The target is the bacterial co-chaperonin GroES: MSNKKLIPIGDNVIVIPVEEELTTASGIIIPDSVSKEKPRKGKVMAVGSGKLLDNGNTQPIPVKEGDIIVFTQYAPTEIKVNNQEYYIVGGHSILAIEADA

The starting nanobody, numbered sequentially rather than by an antibody scheme, is: QVQLVESGGGVVQPGRSLRLSCAASGSTSSILTMGWYRQAPGKQRELVASIKSTGRRTNYADSVKGRFTISRDNSKNTMYLQMNSLKPEDTAVYYCYAKSLDFGEIDLDGPKEYWGQGTQVTVSS

The predicted pose of the binder on its target:
């Protein structure tokens, strides 16, 4: 068993991608190349301790584990480990939290 | 940690329907994928259907396409397998399956896999 962990630092979060299927009325899958500026979604798996401020205090990231967050498609750094893809997203790149009702 | 409990198995005649349920408990919000596997006597366990927790993508074995439907009710943490037009070759023990990642410090060994104890489905006249 590996003892290695992936831990976000600062205002970073680690997410897993949320997959979306795009189809036409005929059921044909629309390739992602048609929608180049489409926002991305991810499920938060880990949250960093927050942004270190000049006064030495830490500003928490306003998201929590389990949240679905929206960010721009070029914001994440992609990491793939053991066939699992992760995105690392900085706090300033987070656009929204997808909420229930 | 995730616990899975199946229900809905039984003995039915060919052409009839059954609905399997799998109740998940524990750290269910960290589940990535759920699904059903089956194992007939003397055969290897095979995937029947799966469903992603972070989307709506489903996958089916060719042998069940058009007859079986997988679905989830997230409010009840329950997955279903609707099995229509059952055939004798569908006779097997059906296992609920889940793959999950823990929140917090991400374990680089990858997602953990969880299995139910299985429920028997027998299709015979």
């Amino acid at each position: 068993m590996s003892n290695k962990k992936l831990i976000p630092i600062g205002d970073n979060v680690i997410v897993i991608p949320v997959e979306e299927e795009l189809t036409t009325a005929s059921g044909i899958i629309i390739p992602d190349s048609v929608s180049k500026e489409k926002p991305r979604k991810g499920k938060v798996m880990a949250v960093g301790s927050g942004k270190l401020l000049d006064n030495g205090n830490t500003q928490p990231i306003p998201v929590k584990e389990g949240d679905i967050i929206v960010f721009t498609q070029y914001a994440p750094t992609e990491i793939k480990v053991n066939n699992q893809e992760y995105y690392i997203v900085g706090g300033h790149s987070i656009l929204a939290i997808e909420a229930d009702a | 940690q995730v616990q899975l409990v199946e229900s809905g198995g039984g003995v039915v005649q060919p052409g009839r329907s059954l609905r399997l349920s799998c109740a998940a408990s524990g750290s269910t919000s960290s589940i990535l994928t759920m699904g059903w596997y089956r194992q007939a006597p003397g055969k290897q366990r095979e995937l029947v259907a799966s469903i992603k927790s972070t989307g709506r993508r489903t996958n089916y074995a060719d042998s069940v396409k058009g007859r079986f439907t997988i679905s989830r009710d997230n409010s009840k943490n329950t997955m279903y397998l609707q099995m229509n037009s059952l055939k004798p070759e569908d006779t097997a023990v059906y296992y609920c399956y889940a793959k999950s990642l823990d929140f917090g410090e991400i374990d680089l060994d990858g997602p953990k896999e969880y299995w139910g104890q299985g429920t028997q489905v027998t299709v015979s006249s």

Every structure and binding effect below comes from prediction, and none has been measured.

## Trial 1

Predicted affinity for the S30→R + R57→A + D109→E variant falls far below that of the parent, here the starting design. The variant cannot be placed reliably on GroES, so only the old contacts offer clues. R57 in CDR2 forms a salt bridge with target E19, which alanine cannot replace, and a positive arginine at CDR1 position 30 would sit near target K43. D109 in CDR3 lies against target M1 and S2. The charge changes are plausible causes, but neither is tested alone.

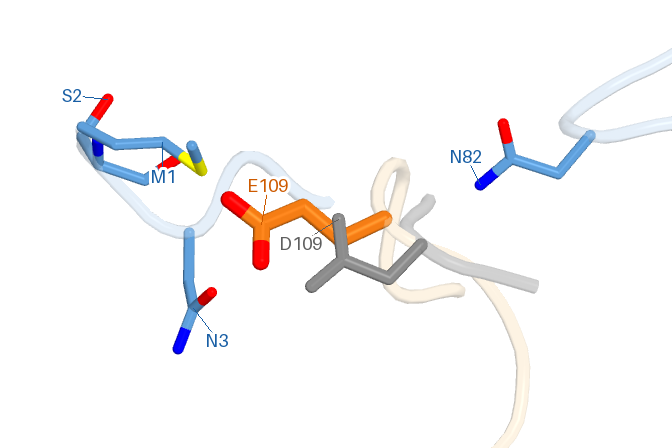
D109→E near target M1, S2, N3 and N82, with the old side chain gray, the new one orange and target residues blue. Throughout, dashed lines are the polar contacts of just the one model drawn; only those that persist from model to model count as bonds in the text.

## Trial 2

With F103→N + I106→V + D107→W, modelled binding drops sharply, and again no dependable complex emerges. In the parent's CDR3, F103 rests on target K43, M45, E65 and G66, I106 nestles among target L6, I14, M45, A46 and Y86, and D107 pairs with target K5. Shrinking two hydrophobic anchors while removing a salt bridge is probably too much at once.

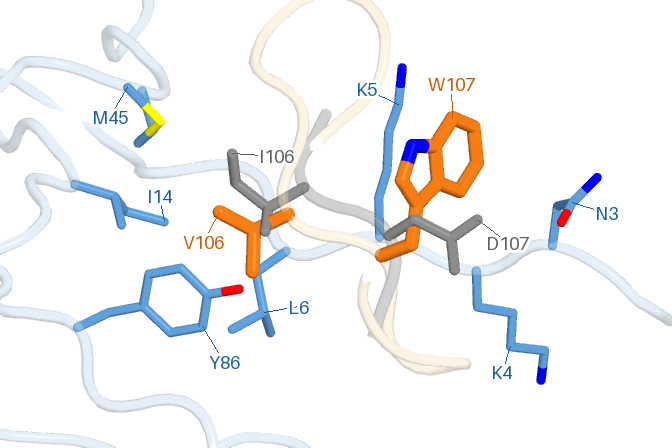
I106→V and D107→W with target N3, K4, K5, L6, I14, M45 and Y86.

## Trial 3

When G104→K is introduced into the parent, predicted binding is essentially unchanged. This CDR3 residue keeps its backbone hydrogen bond to the backbone of target M45, while a hydrogen bond to target E65 gives way to simple contact. The position seems to work mainly through its main chain, and glycine stays.

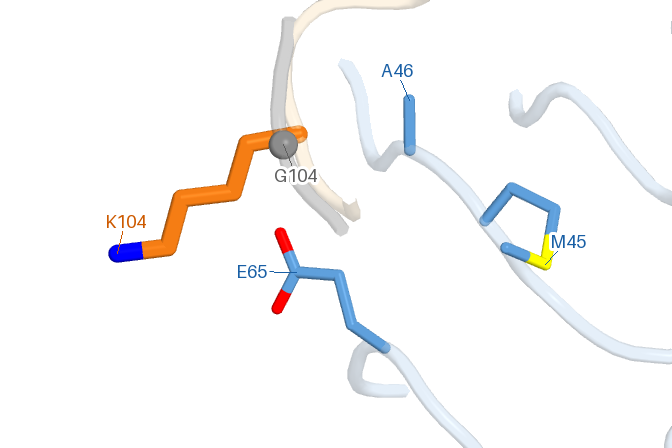
G104→K beside target M45, A46 and E65.

## Trial 4

The calculations indicate that R56→T favors complex formation. The CDR2 arginine has no lasting contact with GroES, and threonine only brushes target E19, E20 and E21. Nearby, binder T54 shifts from target V18 to I68. A compact side chain may let the loop settle more easily, though these light contacts hardly explain the gain. This variant becomes the parent.

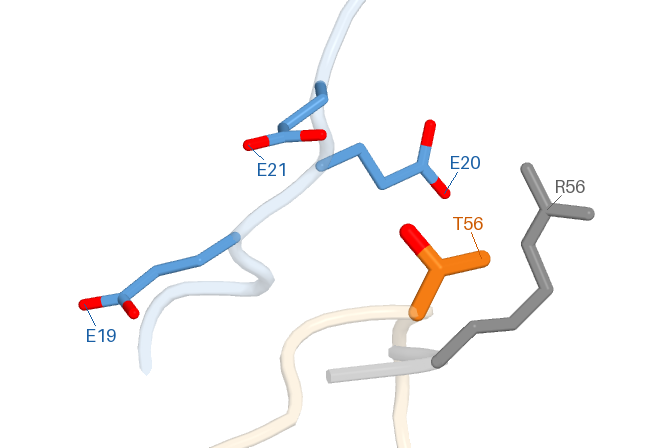
R56→T next to target E19, E20 and E21.

## Trial 5

Once S53→I + L101→I + D109→E is made, the binder is expected to grip more loosely than the parent. CDR2 position 53 loses a faint touch on target K43, while CDR3 position 101 keeps target M45 and Y86 and adds Q84. E109 gives up one hydrogen bond to target S2 but gains a backbone bond to N82. Elsewhere, binder T54 leaves target I68 and binder I106 leaves target M45. These mixed changes single out no culprit.

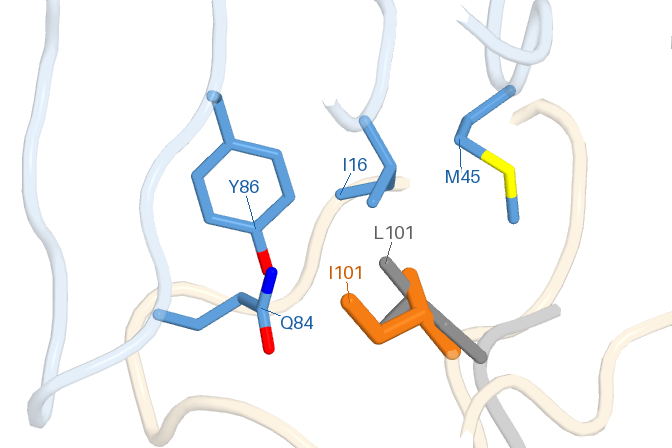
L101→I among target I16, M45, Q84 and Y86.

## Trial 6

After S30→T + E105→Y + D109→G, the modelled binder holds on more tightly than the parent. T30, with its extra methyl group, rests against target M45, where serine only grazed K43. In CDR3, Y105 lies on target K5 as glutamate did, and G109 trades contacts with target M1 and S2 for a backbone hydrogen bond to N82. Better nonpolar contact and a more pliable loop may outweigh a few contacts lost elsewhere. All three swaps carry forward, with the credit undivided.

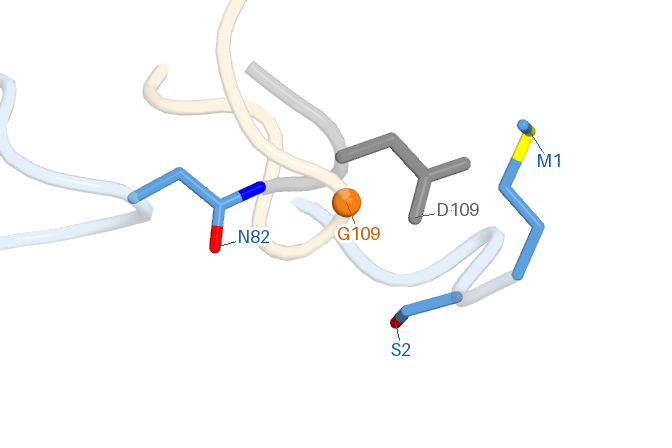
D109→G near target M1, S2 and N82.

## Trial 7

Predicted affinity for the G109→F variant goes down. Phenylalanine keeps the backbone bond to target N82 and adds contact with M1 and S2, but binder L101 loses target I16 and Q84. Covering the target's probably mobile N-terminus seems to be worth little, and the loop may sit better with glycine's flexibility.

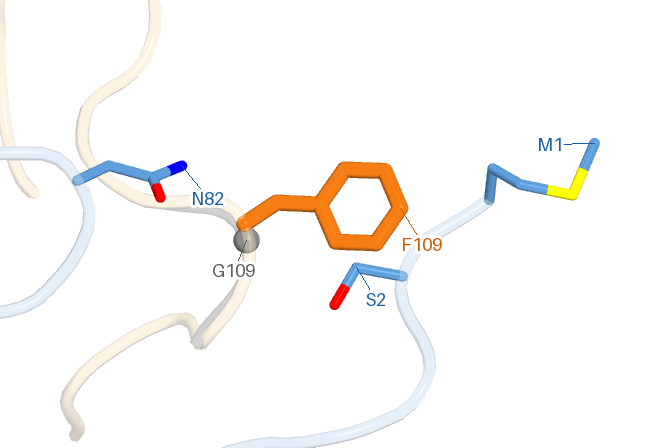
G109→F with target M1, S2 and N82.

## Trial 8

With Y105→N + I106→V + G109→E, computed binding falls steeply, leaving no trustworthy arrangement to inspect. The swaps remove the ring on target K5, shorten the side chain lodged among target L6, I14, I79 and Y86, and replace the glycine by target N82. I106→V also appears in trial 2, which makes it a suspect without proving the case.

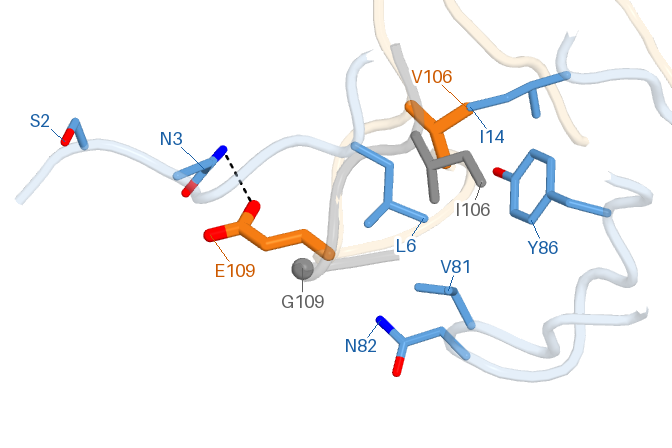
I106→V and G109→E with target S2, N3, L6, I14, V81, N82 and Y86.

## Trial 9

When S53→M + T54→A + L101→D is introduced, predicted binding improves. Position 53 stays off the target. A54, unlike the parent's threonine, touches target V18 and makes a backbone-to-backbone hydrogen bond with E19, while binder T56 gains hydrogen bonds to target E19 and E20. The smaller residue plausibly lets CDR2 lie closer to this stretch. D101 exchanges leucine's broad contact with target I16, M45, Q84 and Y86 for a hydrogen bond and contact with Y86, and binder L32 picks up I16. The three swaps enter the parent together.

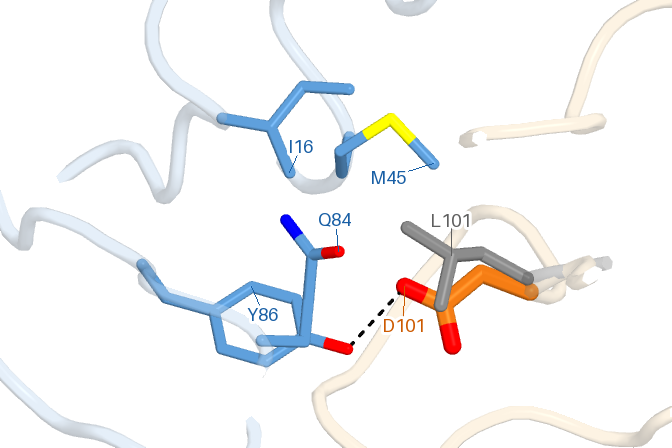
L101→D among target I16, M45, Q84 and Y86.

## Trial 10

The calculations indicate that T58→K + K99→Y + I106→V strongly disfavors the complex, and no binding mode is well supported. In the parent, T58 in CDR2 makes a backbone hydrogen bond to target E21, and K99 in CDR3 only skims target N82, N83 and Q84. Valine at 106 recurs with different partners and the same result, suggesting that it underfills the hydrophobic site formed by target L6, I14 and Y86.

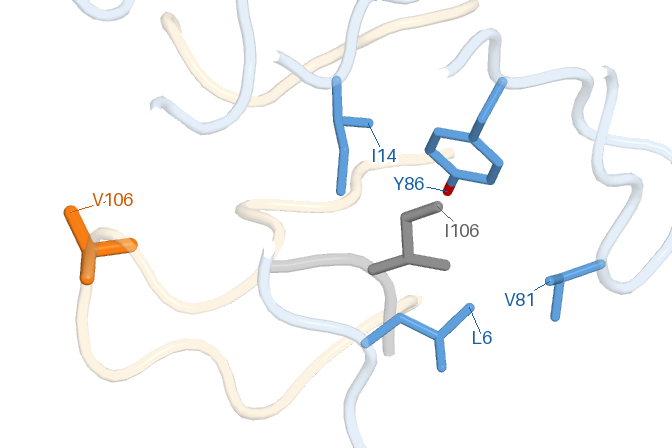
I106→V, with the variant superimposed on the parent's pose, beside target L6, I14, V81 and Y86.

## Trial 11

Once T30→S + A54→Y + D107→R is made, the predicted grip is looser than the parent's. S30 loses target M45, and position 107 remains peripheral with either charge. Y54 reaches target I16 and hydrogen-bonds to K43, but gives up V18 and the backbone bond to E19. Binder T56 also loses its bond to target E20. The ring may be prying CDR2 away from the acidic stretch.

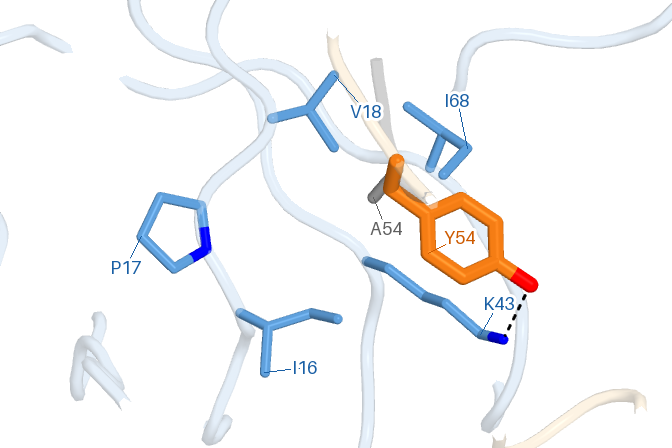
A54→Y with target I16, P17, V18, K43 and I68.

## Trial 12

After Y105→E, the modelled binder holds on more loosely than the parent. Glutamate looks like a natural partner for target K5, yet it only lies against it, and the new salt bridge to K5 comes from binder D107. Meanwhile, binder I106 loses side-chain contact with target L6, and binder T56 loses its bond to target E20. Tyrosine may cover the lysine's aliphatic stem better and steady the loop, which hints that it contributes in trial 6.

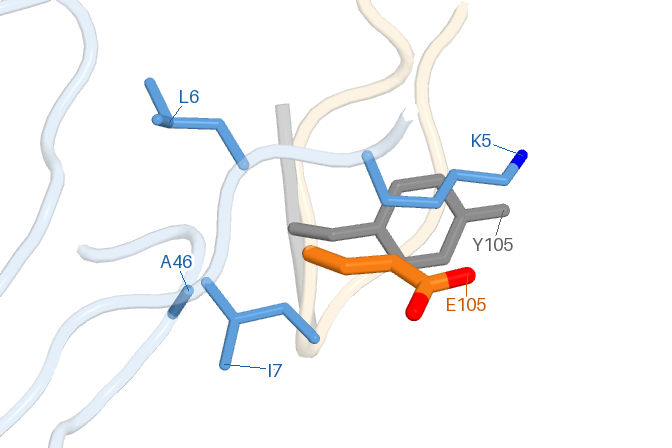
Y105→E beside target K5, L6, I7 and A46.

## Trial 13

Predicted affinity for the L32→D + A54→S + T56→K variant goes down a long way. Binder position 32 in CDR1 loses target Q84 and now presents a charge to hydrophobic I16. S54 keeps target V18 but loses the backbone bond to E19. K56 forfeits threonine's hydrogen bonds to target E19, E20 and E21, so opposite charge alone seems a poor substitute for a close fit.

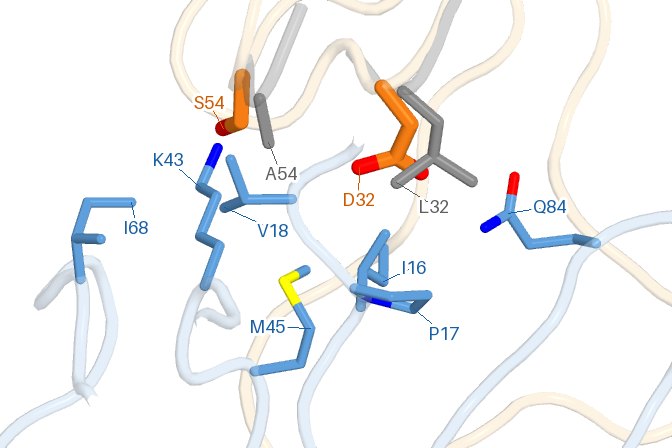
A54→S and L32→D with target I16, P17, V18, K43, M45, I68 and Q84.

## Trial 14

With S29→E + T58→Y + Y105→W, computed binding declines. E29 in CDR1 retains the backbone bond to target K43, and W105 sits on target K5 as tyrosine does. The clearer changes are in CDR2, where Y58 loses the backbone bond to target E21 and T56 loses its bond to target E20. Binder R57 gains a salt bridge to E21, which apparently does not compensate.

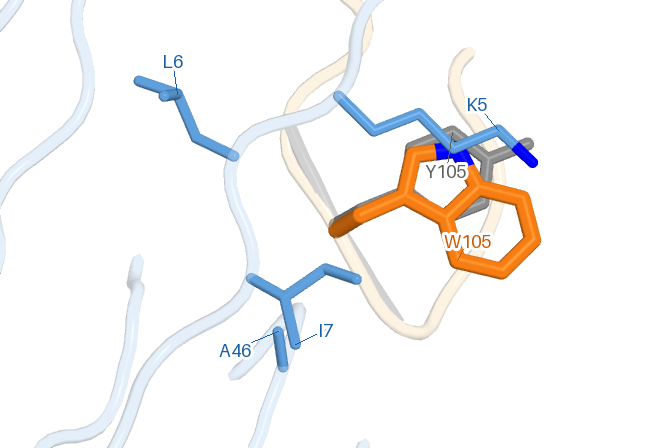
Y105→W beside target K5, L6, I7 and A46.

## Trial 15

When T56→R + D101→L + D102→E is introduced, predicted binding weakens. R56 abandons the hydrogen bonds to target E19, E20 and E21, in line with trial 4, and binder A54 slips off target V18. L101 regains its broad contacts but cannot hydrogen-bond to target Y86, and binder L32 loses target I16. CDR3 position 102 only grazes target M45 either way. The lost hydrogen bonds are the likeliest explanation.

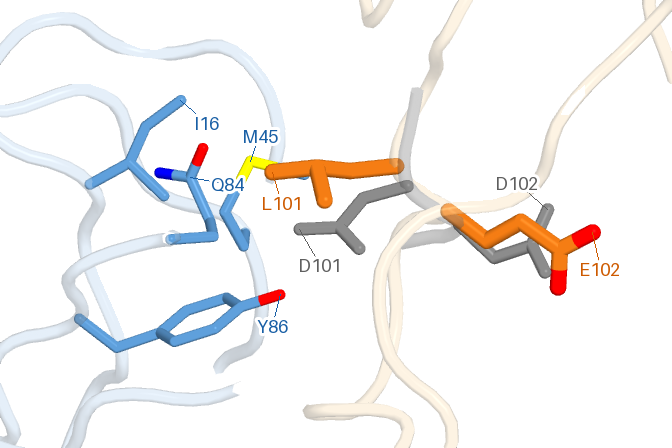
D101→L and D102→E with target I16, M45, Q84 and Y86.

## Trial 16

The calculations indicate that T56→V + R57→Q + F103→L heavily disfavors complex formation. Valine has threonine's shape without its hydroxyl, and the hydrogen bonds from position 56 disappear. Neutral Q57 loses arginine's salt bridges to target E19 and D32, along with the backbone bond to E19. L103 keeps target M45 and E65 but no longer reaches G66. Disturbing CDR2 and CDR3 together may account for the size of the drop.

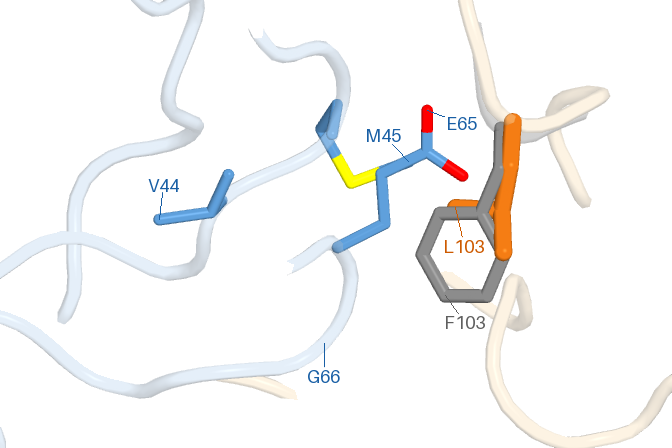
F103→L with target V44, M45, E65 and G66.

## Trial 17

Once S29→G + A54→S + R57→Q is made, the binder is expected to grip more loosely than the parent. G29 lets go of target K43, although binder T30 picks up a hydrogen bond to it. S54 keeps the backbone bond to target E19 but loses V18. Q57 again lacks the salt bridges, and the unchanged T56 loses its bonds to target E19, E20 and E21, suggesting that the CDR2 contacts support one another.

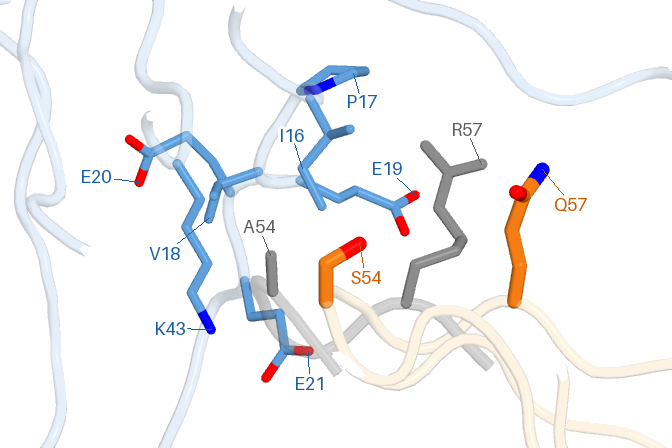
A54→S and R57→Q with target I16, P17, V18, E19, E20, E21 and K43.

## The resulting design

The best design overall comes from trial 9 and carries S30→T + S53→M + T54→A + R56→T + L101→D + E105→Y + D109→G. It is predicted to bind far better than the start, with a confidently modelled interface.

Its sequence is: QVQLVESGGGVVQPGRSLRLSCAASGSTSTILTMGWYRQAPGKQRELVASIKMAGTRTNYADSVKGRFTISRDNSKNTMYLQMNSLKPEDTAVYYCYAKSDDFGYIDLGGPKEYWGQGTQVTVSS

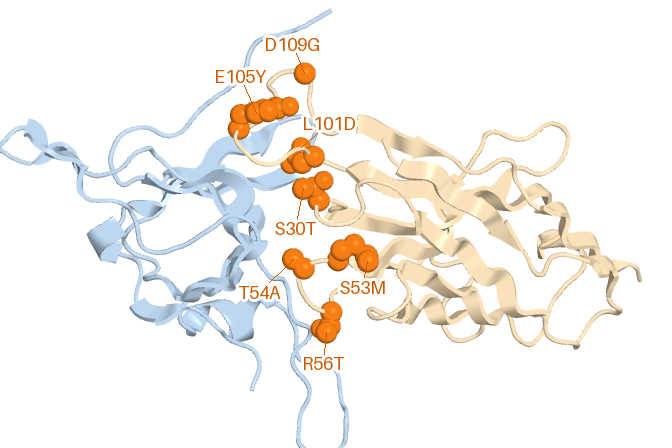
The final complex, with the target pale blue, the binder pale orange and side chains that differ from the start as orange spheres.

## What GroES wants from a binder

The predictions favor a CDR3 that makes backbone bonds to target K4, L6 and M45 and anchors itself with hydrophobic side chains. That means isoleucine at 106 against target L6, I14 and Y86, phenylalanine at 103 over target M45, E65 and G66, and leucine at 108 on target K4 and L6. Single swaps support tyrosine over glutamate at 105 and glycine over phenylalanine at 109, while 104 tolerates lysine. Aspartate at 101 offers a hydrogen bond to target Y86.

Along target V18 to E21, they favor a close-fitting CDR2, with small alanine at 54, hydrogen-bonding threonines at 56 and 58, and arginine at 57 for target E19 and D32. In CDR1, S29 bonds to target K43, while T30 and L32 cover target M45 and I16.

The predictions argue against valine at 106, long basic residues at 56, bulk at 54, an acid at binder position 32 and loss of the charge at 57. Apart from arginine at 56, these warnings rest on combined swaps and are correspondingly less certain.